Mutating an antibody Fv against peptidase M15

The target, bacterial peptidase M15: MKRLNDFQLSKHFNLREFMCPCCGRVKIYPDLIEALELLRKYIGAKPIYITSGYRCPEHNRAIGGAPDSDHLYGYAADIVVEGMSGAALALAATAFPTLIKRIGTYDGNSEMVHIGIQDRSPLPSRWGPVWSEQERDDKNA

The starting Fv: VH: EVKLVESGGGLVQPGGSLSLSCAASGFFFRVHFMTWVRQPPGKALEWLALIGNSAHSSTTEYSASVKGRFTISRDNSQSILYLQMNALRAEDSATYYCTRGMRGYYSSDYWGQGTTLTVSS VL: DIQMTQSPASLSVSVGETVTITCRATKNVNDLFAWYQQKQGRSPQLLVYAADRLMDGVPSRFSGSGSGTQFSLRINSLQSEDFGNYYCQHHFNGRSTFGGGTKLEIK

Backbone model:
């Protein structure tokens, strides 16, 4: 029997981790997987949990996602690491600027971080409560 | 070492309300979908509600039998799952189970022991 | 909601026999499908996930098969500890339904 999205993309990440939970569809890019593997190694090989990968338009609307969300295109993953704050995880992600183009944080979820592999200018490259206004302006400049 | 412990069951009159809780331990709670399932005495399992592993209150689903009357919620800092039950009816009498959704597959890989609700006239 | 038709509703069989329990979904649920065993007085336990993957510790005499709308659980060489209730379940489109159950009794 052929299993839905059961394909190992890299040493630590399977395609199934990135599928839309409502329909099982998936979009993913090699740069996102490479970024996640590098980040995982950088933070001491702690497991990185994917809380959201690709979102189909219907699911994205249902959860209140932005109309032009990175998740709609497979450019991003929301991630958490047990025992790390979102601030620490977001800071760690800045070590990989050639792969991780966008780093977002969330009000009401102090542990979850959005990482995106596509520059979406003029959309901000840093957003949410972890970043100072100066950090956001510097990255956009 | 994964544990799910339900509490809050009891005897309630029709039309009444009750809140169940489920204390979770031994795993990274916030990355799992969580569900409530009930089983009336001698009857089949019935899925009731699901809450996602994303933003706490934004990804919920309900069976038609409880939608509008029951509210699932979670506290990720305390690792507690809740079920607020309103407008209770005799057919809501059951054992209520808290379950953990298996990452990537969503099947209920761990179940609590259950807490019993009796709605009697 | 997707309906699950589980059959048979009950079976009376002897130790050593082979049994097959089936479930039909009213819509394609891909491989987001599971089987559970519930012994009297206990909570359900997951046996099979993703239609055909056995949980750790489940004996190899159990096997799941199927995809889409048709699913089966097969128990070869039934043992005395296998008697109890069995339930199928799907997860699809954010929602879930259990089958009506199968009571497996000793003959």
């Amino acid at each position: 029997m052929k299993r839905l999205n059961d394909f190992q993309l890299s040493k630590h990440f399977n395609l199934r981790e990135f599928m839309c939970p409502c329909c099982g569809r998936v979009k993913i890019y090699p740069d996102l997987i490479e970024a996640l593997e590098l980040l995982r190694k950088y933070i001491g090989a702690k497991p990185i949990y994917i809380t959201s990968g690709y979102r189909c338009p219907e699911h994205n609307r249902a959860i209140g996602g932005a109309p032009d969300s990175d998740h709609l295109y497979g450019y991003a993953a929301d991630i958490v690491v047990e025992g790390m704050s979102g601030a620490a995880l977001a800071l760690a992600a800045t070590a990989f600027p050639t792969l991780i183009k966008r780093i977002g944080t969330y009000d009401g979820n102090s542990e979850m971080v959005h990482i995106g592999i596509q520059d979406r200018s003029p959309l901000p490259s840093r957003w949410g409560p972890v970043w100072s206004e100066q950090e956001r302006d510097d990255k956009n400049a | 070492e994964v544990k799910l412990v339900e509490s809050g069951g009891g005897l309630v009159q029709p039309g009444g309300s009750l809140s169940l809780s489920c204390a979770a331990s031994g795993f990274f709670f916030r990355v799992h979908f969580m569900t409530w399932v009930r089983q009336p005495p001698g009857k089949a399992l019935e899925w009731l509600a699901l809450i996602g592993n994303s933003a706490h209150s934004s990804t919920t689903e309900y069976s038609a039998s409880v939608k509008g009357r029951f509210t699932i919620s979670r506290d990720n800092s305390q690792s507690i799952l809740y079920l607020q039950m309103n407008a209770l009816r005799a057919e809501d009498s059951a054992t209520y189970y808290c379950t953990r959704g298996m990452r990537g597959y969503y099947s209920s890989d761990y179940w609590g022991q259950g807490t019993t609700l009796t709605v009697s006239s | 909601d997707i309906q699950m038709t589980q059959s048979p509703a009950s079976l009376s069989v002897s130790v050593g026999e082979t049994v097959t329990i089936t479930c039909r979904a009213t819509k394609n649920v891909n491989d987001l499908f599971a089987w559970y065993q519930q012994k009297q007085g206990r909570s359900p336990q997951l046996l099979v996930y993703a239609a055909d993957r056995l949980m750790d510790g489940v004996p190899s005499r159990f096997s799941g098969s199927g995809s889409g709308t048709q699913f089966s659980l097969r128990i070869n060489s039934l043992q005395s500890e296998d008697f109890g209730n069995y339930y199928c379940q799907h997860h699809f489109n954010g929602r879930s339904t259990f089958g009506g159950g199968t009571k497996l009794e000793i003959k």

The site includes a strand bearing Y49 and T51, a loop bearing P21 and C22, and charged residues such as R3, D6 and R16. Antibody residues are marked VH or VL, and unmarked residues are the target's. Numbering is sequential along each chain. All structures and binding outcomes here come from computation, not measurement. Each mutant is built on, and compared with, the best design so far.

What does VH S58H do to a CDR-H2 position with no steady target contact?

Result: Predicted affinity decreases sharply, and the mutant cannot be placed reliably on the target. The contacts do not explain why.

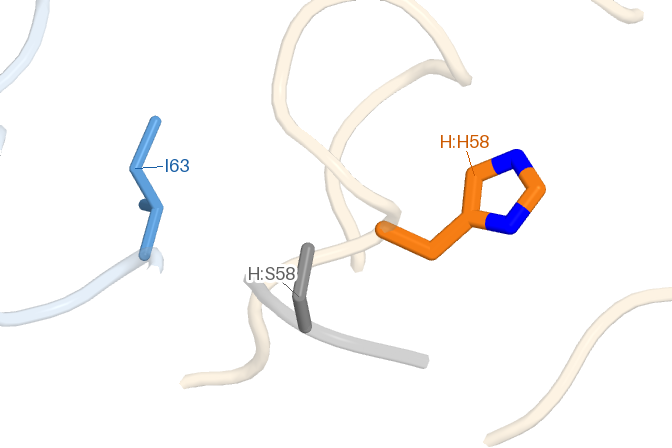
VH S58H near I63, overlaid on the earlier pose, with the old side chain gray, the new one orange and target residues blue. These views use one predicted model apiece and draw its polar contacts as dashes; the text goes by what most predictions agree on, which may be fewer bonds.

What happens with VH F28K plus VH R103L? VH F28 lies against Y49, V80, V81 and E82, and VH R103 also touches Y49.

Result: Predicted binding is greatly reduced, with no dependable pose. Changing two partners of Y49 may dismantle that patch, though their effects cannot be separated.

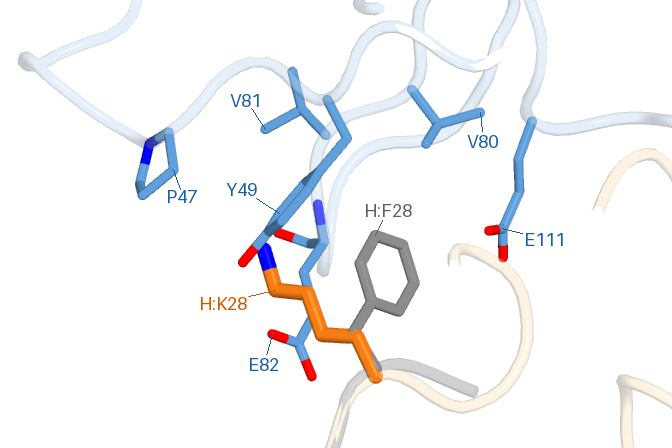
VH F28K near Y49, V80, V81 and E82, overlaid on the earlier pose.

How does CDR-H3 take VH G104Y with VH Y105D? The glycine backbone hydrogen-bonds to R16, and the tyrosine rests against that arginine.

Result: The modelled interaction gets much weaker, and the pose is uncertain. The loop may need glycine's flexibility, tyrosine's broad surface, or both.

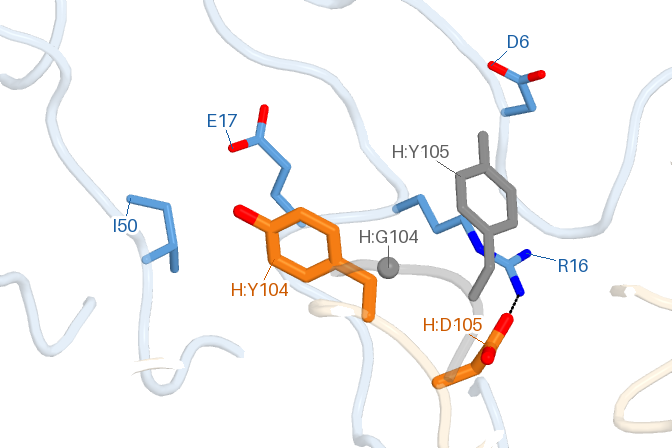
VH G104Y and VH Y105D with D6, R16 and E17.

What follows from VL R53K and VL G94F? VL R53 forms a salt bridge with D6 but sits near the like-charged R3, while VL G94 only grazes P21 and C22.

Result: Predicted affinity increases, and both mutations are kept. The lysine retains the bridge and remains near R3. The phenylalanine covers P21, C22 and H59, and this added burial plausibly helps, although neither mutation is tested alone.

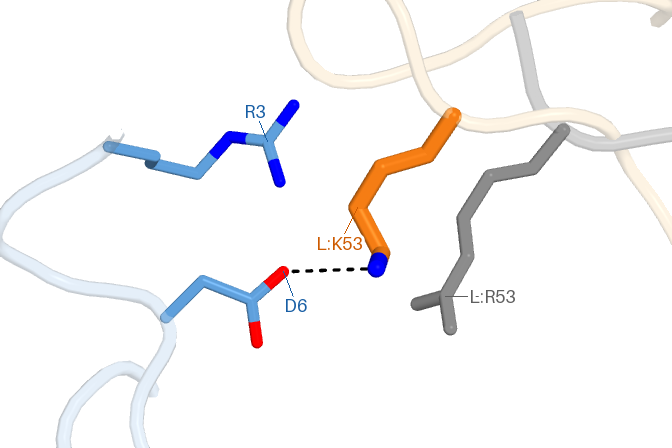
VL R53K with R3 and D6.

What is the effect of VH A55G, which removes a methyl group touching T51 and M112?

Result: Predicted binding is improved, and the glycine is carried forward. It only brushes its target neighbours, while VL D31 regains a hydrogen bond to the L4 backbone. Glycine may let CDR-H2 settle more comfortably, but the contacts give no clear explanation.

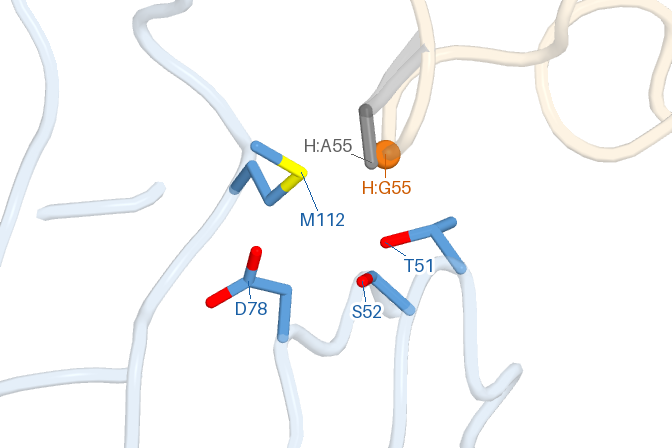
VH A55G with T51, S52 and M112.

And VH S54G next door, where serine lightly touches T51, N109 and M112?

Result: The modelled interaction gets weaker. Position 54 loses touch with T51, and VH H56 loses its P21 contact and its hydrogen bond to the T51 backbone. A side chain here may steady the loop.

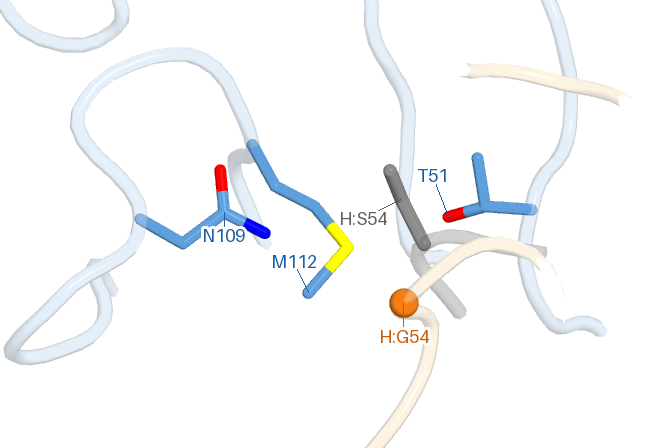
VH S54G with T51, N109 and M112.

What comes of pairing VH G55A with VL K53N? The glycine skims T51 and M112, and the lysine bridges to D6.

Result: Predicted affinity decreases. Alanine again presses against T51 and M112, while asparagine hardly reaches D6. Undoing the glycine gain probably costs something, and the lost salt bridge may add to it.

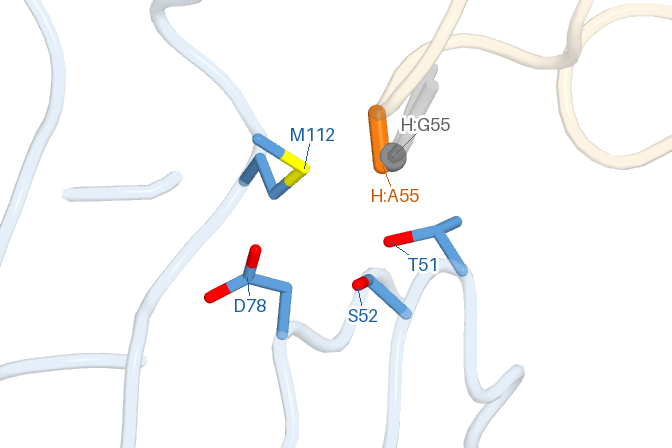
VH G55A with T51, S52 and M112.

How do VH R103L and VH Y106R fare together? VH R103 touches Y49 and hydrogen-bonds to the I50 backbone, and VH Y106 rests on P21.

Result: Predicted binding is reduced. Leucine still meets Y49 but cannot make the hydrogen bond. The new arginine bonds to the P21 backbone, perhaps a poor exchange for an aromatic ring against proline.

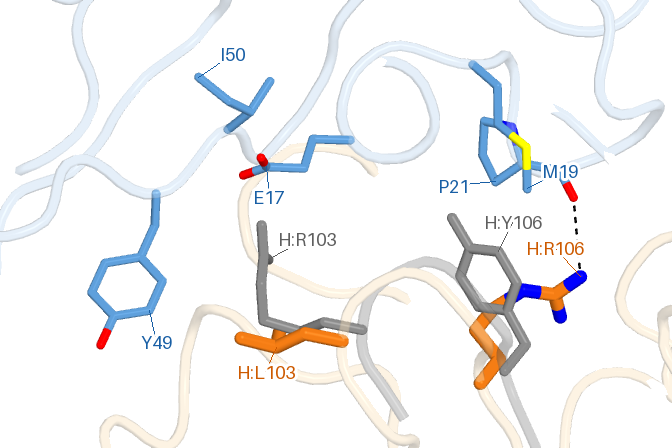
VH R103L and VH Y106R with P21, Y49 and I50.

What about VH S54T with VL F94L? The serine sits loosely by T51 and N109, and the phenylalanine contacts P21, C22 and H59.

Result: The modelled interaction gets stronger, and this becomes the best design so far. Threonine fits against T51 and hydrogen-bonds to N109. Leucine gives up H59 but keeps P21 and C22, while VL N30 and VL L32 engage C23. Either mutation could account for the gain.

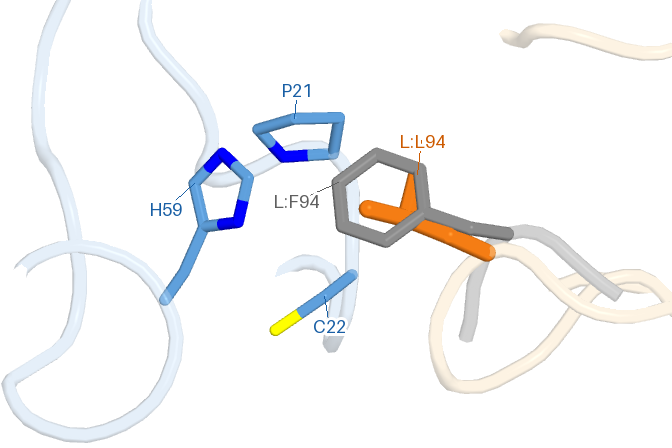
VL F94L with P21, C22 and H59.

What changes with VH F28H and VH R30K? The phenylalanine contacts Y49, V80 and E82, and the arginine pairs with E111.

Result: Predicted affinity decreases. Lysine preserves the salt bridge, but histidine loses V80, suggesting that the smaller, more polar ring is the likelier cause.

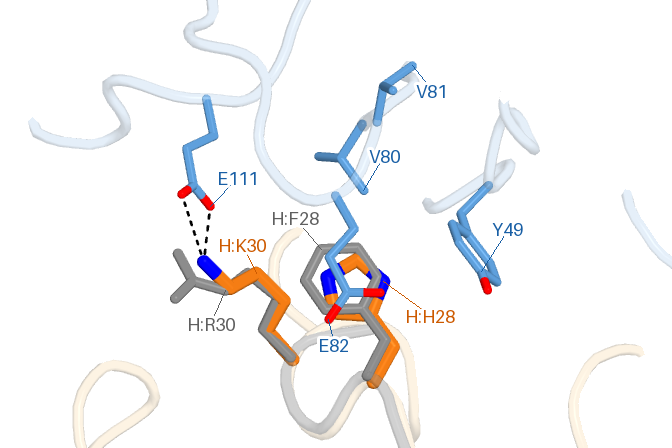
VH F28H and VH R30K with Y49, V80, E82 and E111.

Where do VH T54I and VL D52T lead? VH T54 touches T51 and hydrogen-bonds to N109, and VL D52 forms a salt bridge with R3.

Result: Predicted binding is essentially unchanged, and the mutant is not adopted. Isoleucine lies against T51 and N109 without the hydrogen bond, and VL T52 makes no lasting contact. Both polar links appear dispensable, unless the extra packing offsets their loss.

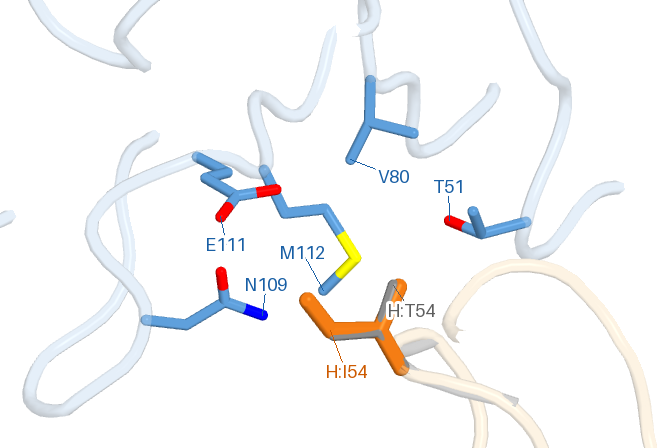
VH T54I with T51 and N109.

What do VH N53Y and VL L94I bring? VH N53 touches T51 and hydrogen-bonds to its backbone, and VL L94 covers P21 and C22.

Result: The modelled interaction gets far weaker. Both new residues keep those contacts, but the pose shifts, VH F33 leaves P21, and VH H56 leaves P21 and S52. Tyrosine's bulk or isoleucine's branching may displace these neighbours.

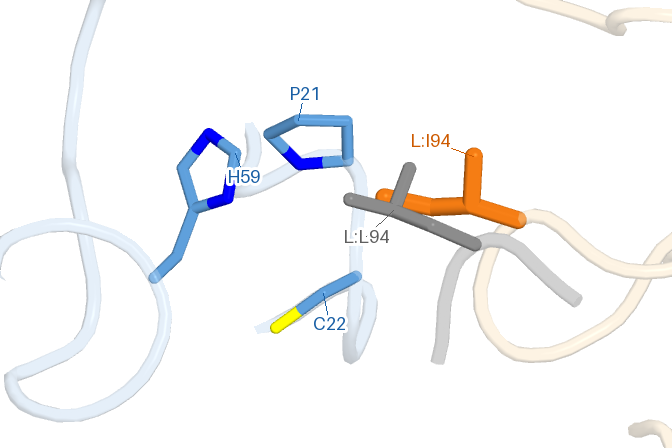
VL L94I with P21, C22 and H59.

How does VH N53H combine with VH R103N? Alongside the VH N53 bond to T51, the arginine now bridges to E17 and touches Y49.

Result: Predicted affinity decreases steeply. Histidine touches T51 without the hydrogen bond, and the short, neutral VH N103 loses both the salt bridge and Y49. Both losses may contribute.

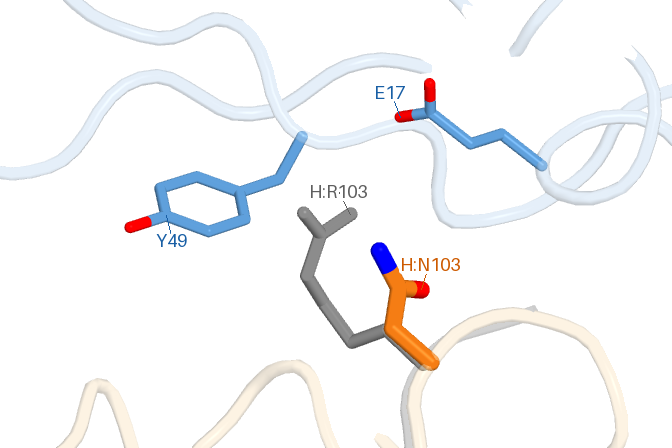
VH R103N with E17 and Y49.

What if VH N53S accompanies VH H56K? Both original residues hydrogen-bond to the T51 backbone, and VH H56 also contacts P21 and S52 and bonds to H59.

Result: Predicted binding is strongly reduced. Serine scarcely reaches T51, lysine finds no steady partner, and the pose moves. CDR-H2 seems to have lost its anchorage.

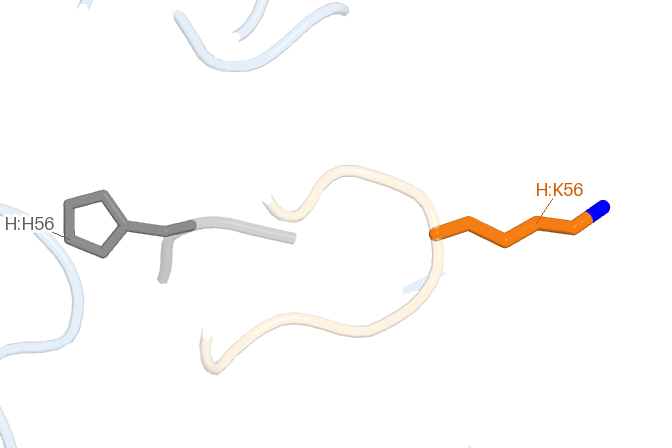
VH H56K, with the earlier antibody overlaid on the new pose and no target residue close enough to draw.

What does VH F28N do alone, replacing the ring that meets Y49, V80 and E82?

Result: The modelled interaction gets weaker. Asparagine retains only Y49. As with histidine, the polar replacement loses V80, which points to a need for a large hydrophobic surface.

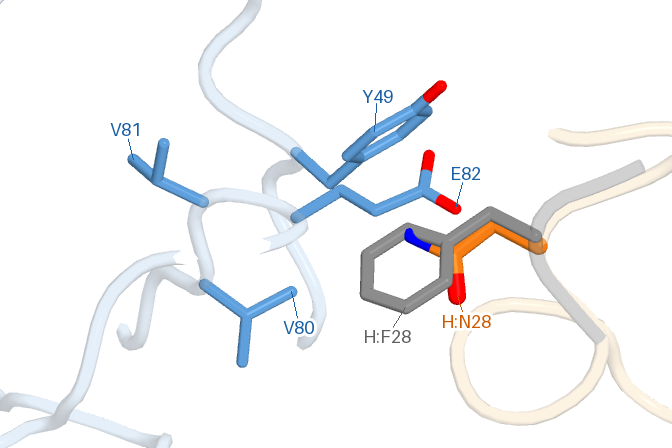
VH F28N with Y49, V80 and E82.

The best design overall carries VH S54T, VH A55G, VL R53K and VL G94L. Its predicted binding is greatly improved over the start, and its interface is modelled with confidence.

Its sequence: VH: EVKLVESGGGLVQPGGSLSLSCAASGFFFRVHFMTWVRQPPGKALEWLALIGNTGHSSTTEYSASVKGRFTISRDNSQSILYLQMNALRAEDSATYYCTRGMRGYYSSDYWGQGTTLTVSS VL: DIQMTQSPASLSVSVGETVTITCRATKNVNDLFAWYQQKQGRSPQLLVYAADKLMDGVPSRFSGSGSGTQFSLRINSLQSEDFGNYYCQHHFNLRSTFGGGTKLEIK

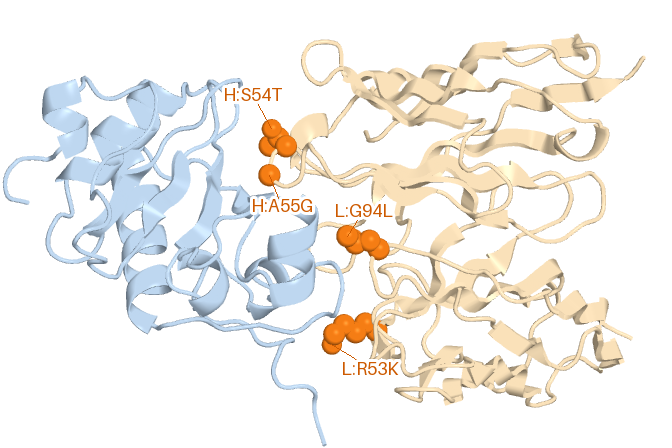
The final complex, with the target pale blue, the antibody pale orange and side chains that differ from the start as orange spheres.

For this target, the predictions favor hydrophobic cover on two patches: phenylalanine at VH 28 against Y49 and V80, and leucine at VL 94 with tyrosine at VH 106 around P21. Between them, CDR-H2 does best with VH N53 and VH H56 bonding to the T51 backbone, threonine or perhaps isoleucine at VH 54, and glycine at VH 55. They also favor keeping VH G104 and VH Y105 against R16, and positive side chains at VH 103 for E17 and VL 53 for D6, although these preferences rest on paired mutations.

The changes to avoid are polar residues at VH 28, glycine at VH 54 and histidine at VH 58. Replacing VH N53 also looks risky: every mutant that does so has much lower predicted affinity, though each carries a second mutation.